Side-chain changes in a minibinder against Paenibacillus acetyl-CoA acetyltransferase

Target, acetyl-CoA acetyltransferase (possibly a single domain): MAGMEKPAPVIYEAEAQHTAMVMEVRDRIMNMCGGHMHKYVCVQTIDGHVFEGKLMHIDHCILYLQCTMRDPRAFMNPYNAVLPLVLYELLVITLL

Starting binder, 74 residues: SSSEEIAEAMESLMVALIYAVAEVLAIMSRRTAKRRYRKMIRIYRRAAKKASPAERRVYRRAIRVVERFLRELD

Predicted starting complex, target first:
């Protein structure tokens, strides 16, 4: 898609009120999560994904969550990775 | 064998999530996108220093992917 044509006509454009609400929700998520750094949370996204992990860092666009993958049989050390989650796709963040 | 499978699964998830981040950053100004990518690289370099040898693999992969996106903005 990138750069093949001049921009197509606008089919949809969000109203300014809607854009302001989205930005306010993003700021609210940052403020609410600021008091819970390094705590364990469950994050549900608009696409139905569920992530559980330790809240490591958050900025205006990205929430960084340390998730653990374990063998159910517990024969090996857990594997941790800090995953980047896009903020505006987040629906619910629950303290664990 | 299961250790390698877990590492591969986590790498795949990491890459998929970075691609989702890249799609969001593509609609921002070039300056903003570069700043976010550079911050991601710093975060993952720090995480790699504290990670187990097995876990460092996922962070090295993440940094390579983010660096590729950063170069594409130049």

The site consists of target strands and their adjoining loops. Binder helix 1 lies along a largely nonpolar surface that includes target F51, M69, Y79, L83 and P84. Helix 2 covers target H57, C61, I62 and Y64, and helix 3 meets target residues 79 to 82.

All structures and effects on binding are computed, not measured, and may be mistaken. Each candidate is compared with the template, the best design up to that point. Changes always refer to binder residues.

1. The I43->G variant looks, in prediction, like a far worse binder than the template. In helix 2, I43 rests against target Y64, whereas the glycine variant cannot be placed on the target with confidence. Glycine probably both removes the cover over this ring and loosens the helix.

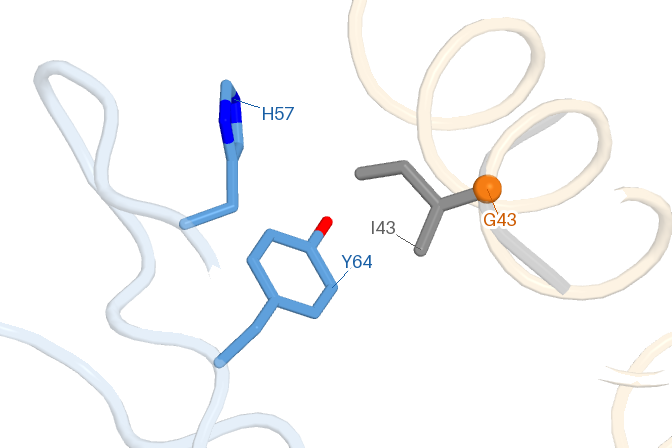
I43->G overlaid on the template's pose near target H57 and Y64, with the old side chain gray, the new residue orange and target residues blue. Here and below, any dashes link polar atoms that lie close in one sampled model; the discussion ignores those that don't recur across predictions.

2. Introducing Y44->D sharply decreases predicted affinity. In helix 2, Y44 contacts target Y64 and V82 and hydrogen-bonds to the V82 backbone. No reliable binding mode emerges with aspartate, which is presumably too short and too polar to take over either role.

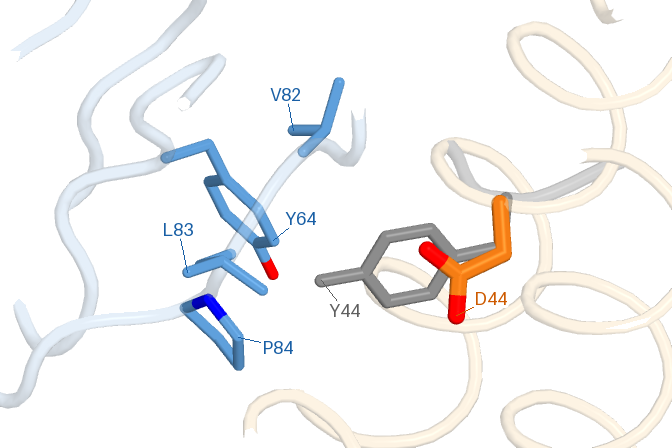
Y44->D overlaid on the template's pose near target Y64, V82, L83 and P84.

3. For M28->L with Y59->V, the predicted outcome is a large loss of affinity. Loop residue M28 contacts target C61, which leucine only grazes. In helix 3, Y59 lies against target A81 and V82 and hydrogen-bonds to the V82 backbone, while valine makes no lasting contact. Binder M10 and M14 also lose target L83. The missing tyrosine is a plausible cause, but the two changes are not separated.

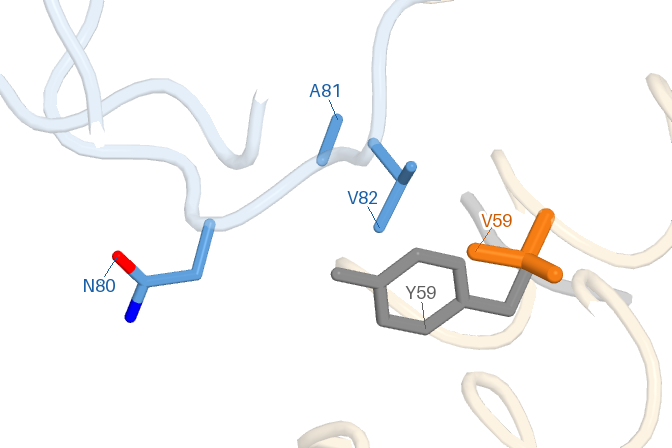
Y59->V beside target N80, A81 and V82.

4. In the presence of A7->P and M28->Y, predicted binding appears unaffected. Proline, early in helix 1, keeps the alanine's contact with target Y79. Tyrosine trades the methionine's packing against target C61 for glancing contact with target R26 and C61, suggesting that a close fit here is dispensable. The template is retained.

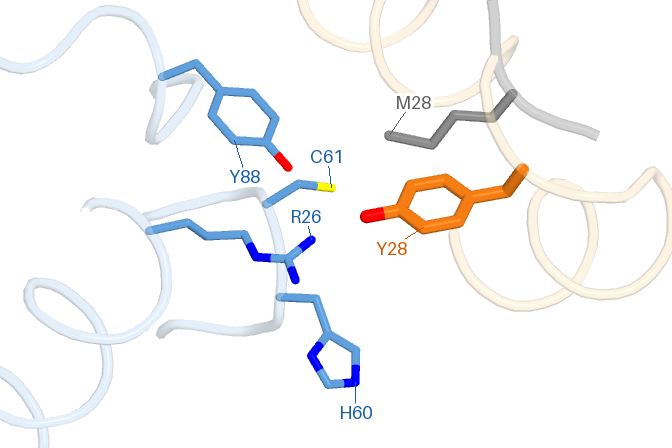
M28->Y beside target R26, H60, C61 and Y88.

5. The variant carrying R36->I and E55->M is predicted to bind worse. In helix 2, position 36 shifts from target C61 to H60. In helix 3, E55 contacts target Y79 and N80 and hydrogen-bonds to the N80 backbone; methionine reaches Y79 and A81 but forms no such bond. Binder Y44 and Y59 each lose a contact, and a new salt bridge from binder R35 to target D59 evidently does not compensate. Either change could be responsible.

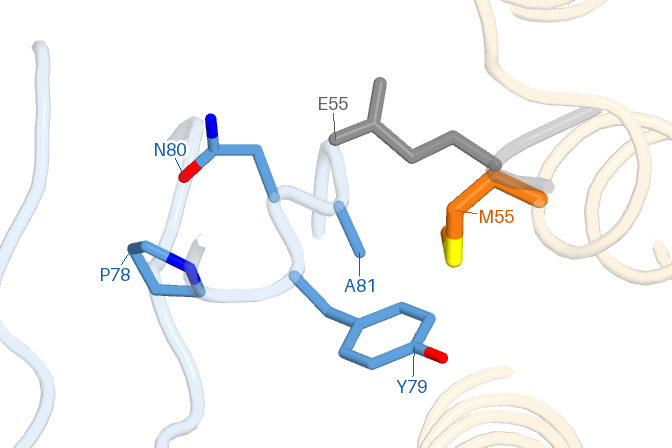
E55->M beside target P78, Y79, N80 and A81.

6. The E55->Y variant is modelled as a far worse binder than the template. The ring contacts target Y79, N80 and A81, but the hydrogen bond to the N80 backbone disappears. Binder L13 also loses target F51, and binder K39 its hydrogen bond to target H57. Broader packing seems a poor substitute for the glutamate's polar anchor.

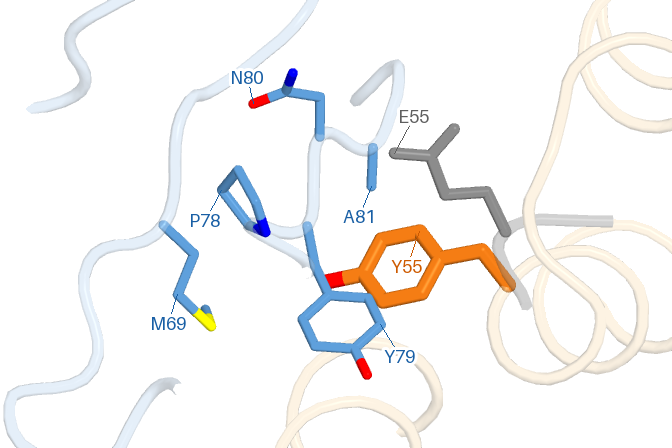
E55->Y beside target M69, P78, Y79, N80 and A81.

7. Introducing V24->S leaves predicted affinity about the same. Serine, late in helix 1, keeps the valine's contacts with target V86 and Y88 and adds a hydrogen bond to target R26. This position apparently accepts a small polar group without benefit, and valine stays.

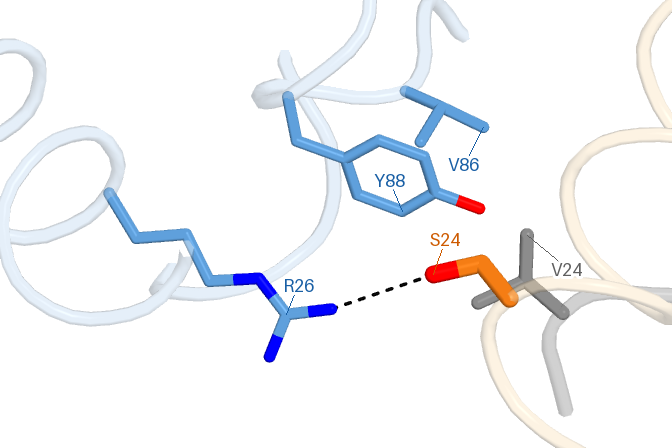
V24->S beside target R26, V86 and Y88.

8. For K39->R with I43->N, the prediction is a large loss of affinity. In the template, these helix 2 residues hydrogen-bond to target H57 and cover target Y64, respectively; the candidate has no dependable placement. A polar amide may suit the Y64 ring poorly, echoing the glycine result, although the pair does not isolate it.

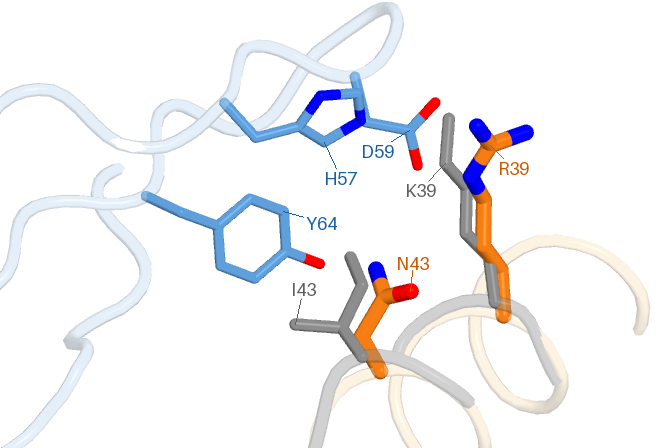
K39->R and I43->N with target H57, D59 and Y64.

9. In the presence of M40->V, predicted binding appears diminished. From helix 2, methionine reaches target I62 and P84, whereas valine only brushes I62 and Y64. Binder M28 also loses target C61. The shorter, branched side chain probably leaves a nonpolar gap unfilled.

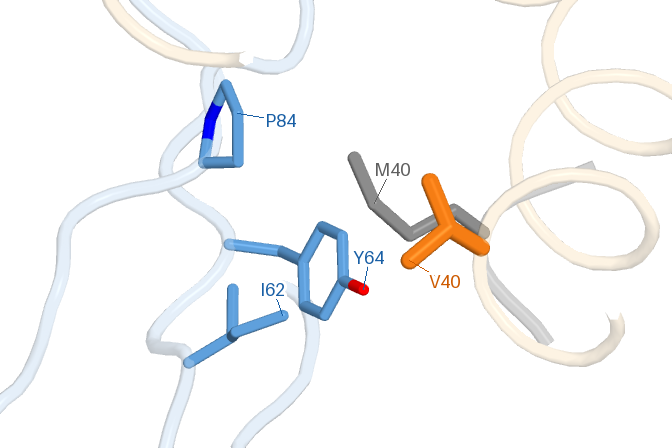
M40->V beside target I62, Y64 and P84.

10. The variant carrying V24->I and V58->L is expected to bind about as well as the template. Isoleucine keeps target V86 and Y88. In helix 3, leucine keeps target Y79 and adds A81, which binder Y59 gives up. The extra bulk seems merely to redistribute contacts, and neither change is kept.

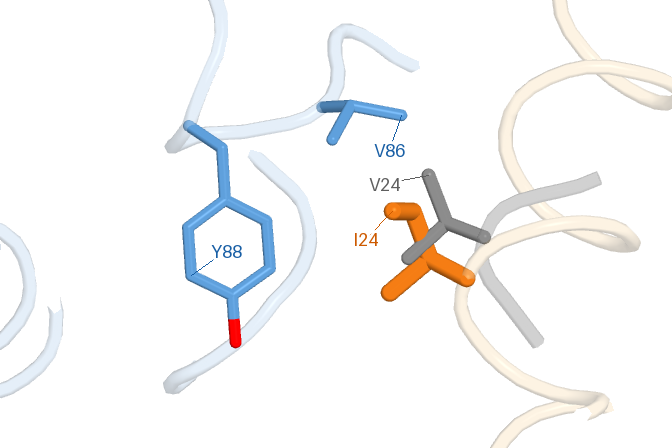
V24->I beside target V86 and Y88.

11. The A20->K variant looks like a better binder than the template in the prediction. Alanine in helix 1 scarcely reaches target V86, whereas lysine forms salt bridges with target D47 and E89. Binder V21 also gains target V86, and binder K39 pairs with target D59. A long, positive side chain likely exploits acidic loops that alanine cannot reach. This candidate becomes the template.

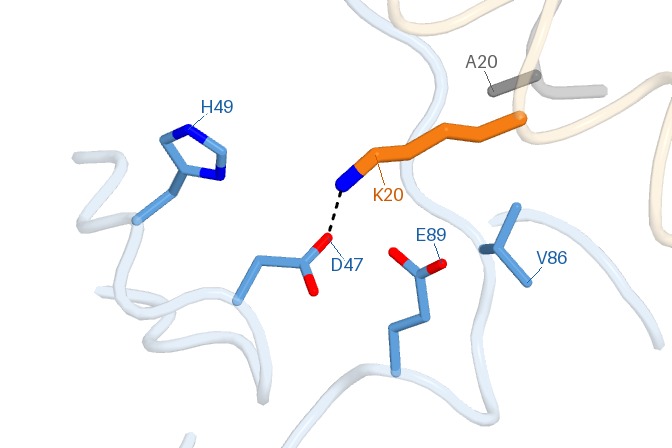
A20->K beside target D47, H49, V86 and E89.

12. Introducing R36->Y and K39->R increases predicted affinity. Arginine 36 contacts target C61, while tyrosine spreads over both D59 and C61. Arginine 39 preserves the lysine's salt bridge with target D59, and binder L17 gains target F51. Wider coverage of the loop may explain the gain, but neither change can be credited alone. Both enter the template. The acceptance of R39 here points toward I43->N as the liability in candidate 8.

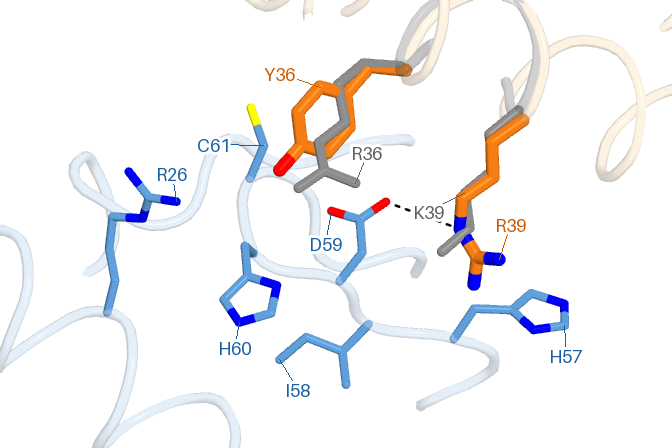
R36->Y and K39->R with target R26, H57, I58, D59, H60 and C61.

13. For T32->E with E55->H, the predicted outcome is a loss of affinity. Position 32, in helix 2, has no persistent target contact in either form. Histidine stays against target Y79 and N80 but lacks the backbone hydrogen bond, and binder I6 and M10 lose target M69. The pattern resembles the earlier replacements of E55.

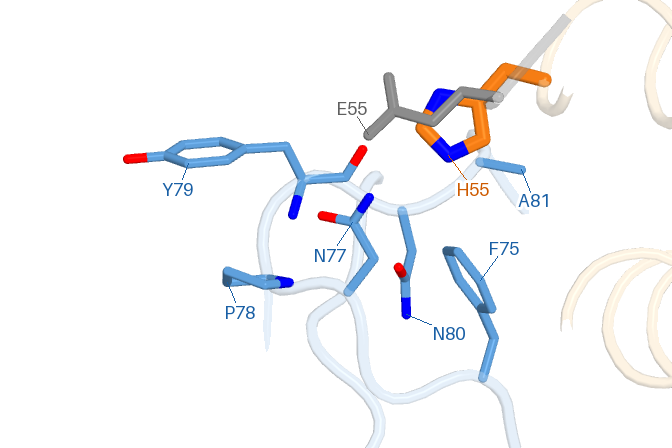
E55->H beside target F75, N77, P78, Y79, N80 and A81.

14. In the presence of T32->E and Y36->S, modelled binding is weaker. Position 32 again stays clear of the target. Serine gives up the tyrosine's packing against target D59 and C61 and just skims D59 and H60, while binder L17 loses target F51. Serine is probably too small to cover this loop.

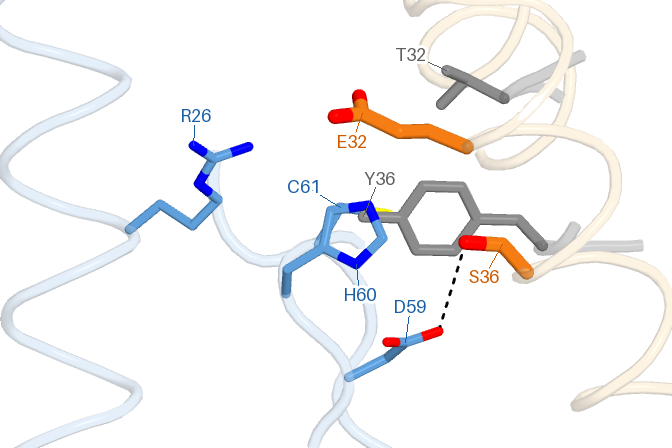
Y36->S and T32->E with target R26, D59, H60 and C61.

15. The variant carrying I18->F and E55->D is predicted to bind far worse. In helix 1, phenylalanine turns a marginal contact with target P84 into a firm one. Aspartate loses target Y79 and the backbone hydrogen bond, hardly reaching N80, although binder Y59 now bonds to that backbone. Keeping the charge without the glutamate's length may be insufficient, but phenylalanine could also contribute.

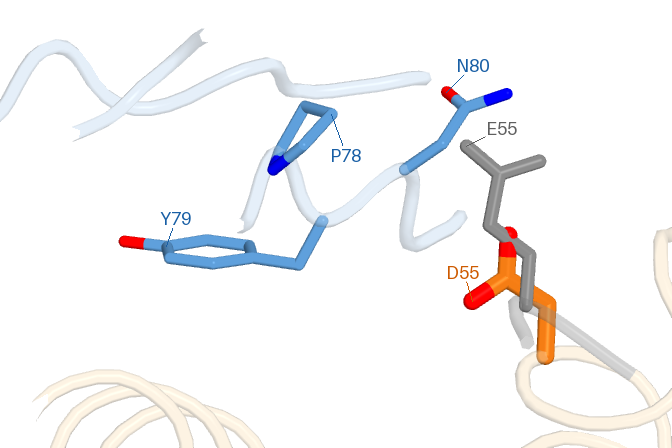
E55->D beside target P78, Y79 and N80.

16. The L17->I variant is computed to be a far worse binder than the template. In the middle of helix 1, isoleucine keeps target L83, P84 and L85 but loses F51. Binder M10 loses target Y79 and L83, and binder Y44 loses target Y64, despite a few gains elsewhere. Branching next to the backbone may alter how the whole helix sits.

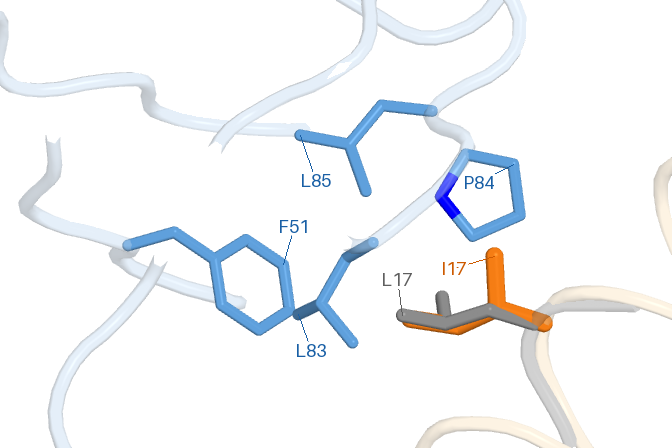
L17->I beside target F51, L83, P84 and L85.

17. Introducing L13->F decreases predicted affinity. Leucine in helix 1 lies between target F51 and L83; phenylalanine keeps F51 but exchanges L83 for M69. Binder I6, A7 and M10 lose target M69, Y79 and A81, respectively, suggesting that the ring displaces the start of the helix.

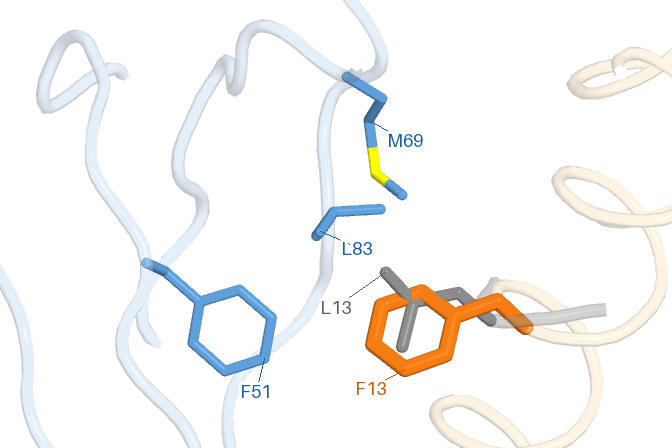
L13->F beside target F51, M69 and L83.

18. For M14->L with V21->S, both in helix 1, the prediction is a loss of affinity. Leucine keeps target L83 and adds P84. Serine retains only faint contact with target I62, P84 and V86, all of which valine packs against, and binder L17 loses target F51. A hydroxyl likely fits this nonpolar patch poorly, though the changes are not tested separately.

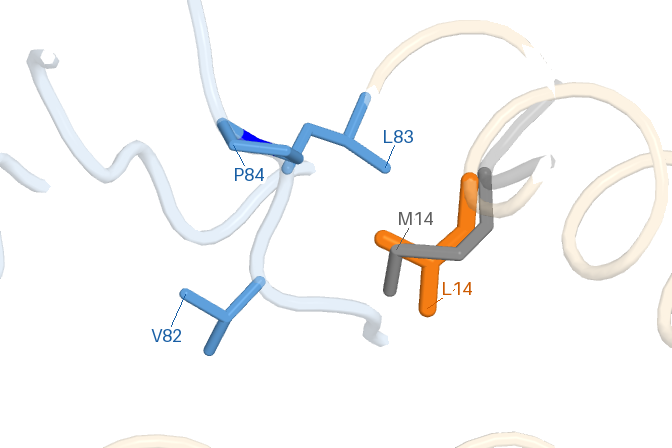
M14->L beside target V82, L83 and P84.

19. In the presence of T32->E alone, predicted binding appears unaffected, and the change is not kept. Neither threonine nor glutamate holds a contact with the target. This suggests that the losses in candidates 13 and 14 come from E55->H and Y36->S.

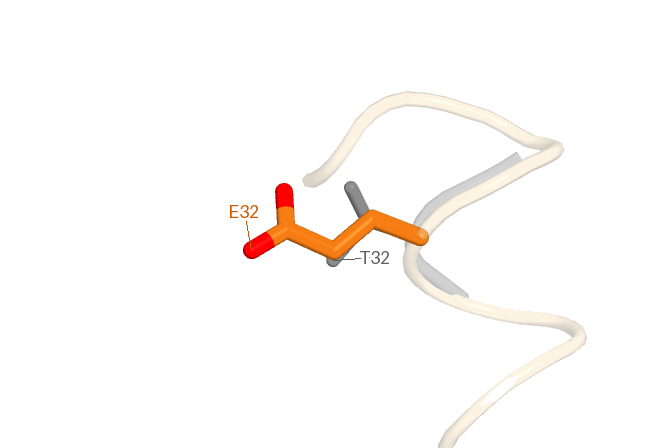
T32->E, with no target residue near enough to be drawn.

The best design overall is candidate 12, carrying A20->K, R36->Y and K39->R. It is predicted to bind far better than the starting design, with a confidently modelled interface.

Final binder: SSSEEIAEAMESLMVALIYKVAEVLAIMSRRTAKRYYRRMIRIYRRAAKKASPAERRVYRRAIRVVERFLRELD

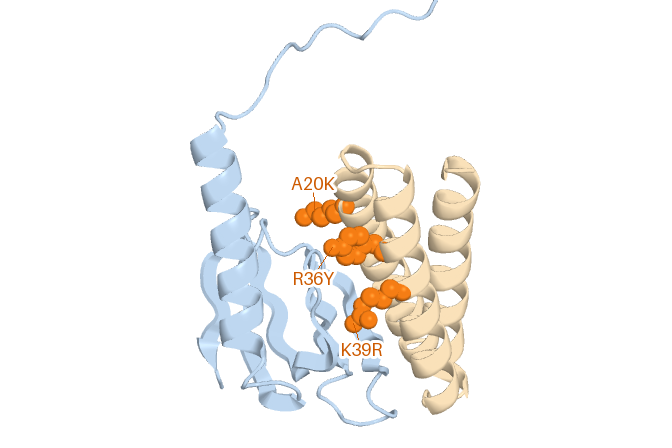
The final complex, with the target pale blue, the binder pale orange and side chains that differ from the start as orange spheres.

The predictions favor a closely fitted nonpolar core. Binder L13 and L17 suit the target surface around F51 and L83, where phenylalanine and isoleucine, respectively, fare worse. Binder M40 supplies the reach to target I62 and P84, and I43 covers target Y64; less directly, the results support a nonpolar V21. They also favor keeping the hydrogen bonds to the target backbone, from Y44 and probably Y59 to V82, and from E55 to N80. Every candidate that replaces E55 has lower predicted affinity.

Around this core, the predictions favor a long, positive side chain at binder position 20 for target D47 and E89, and a broad aromatic at 36 together with a positive residue at 39 for the target's D59 to C61 loop. Positions 24 and 32 tolerate the changes tried, as do 7, 28 and 58 in particular pairs. The changes to avoid are those that shorten, reshape or add polarity to the core side chains, or that trade a backbone hydrogen bond for bulk.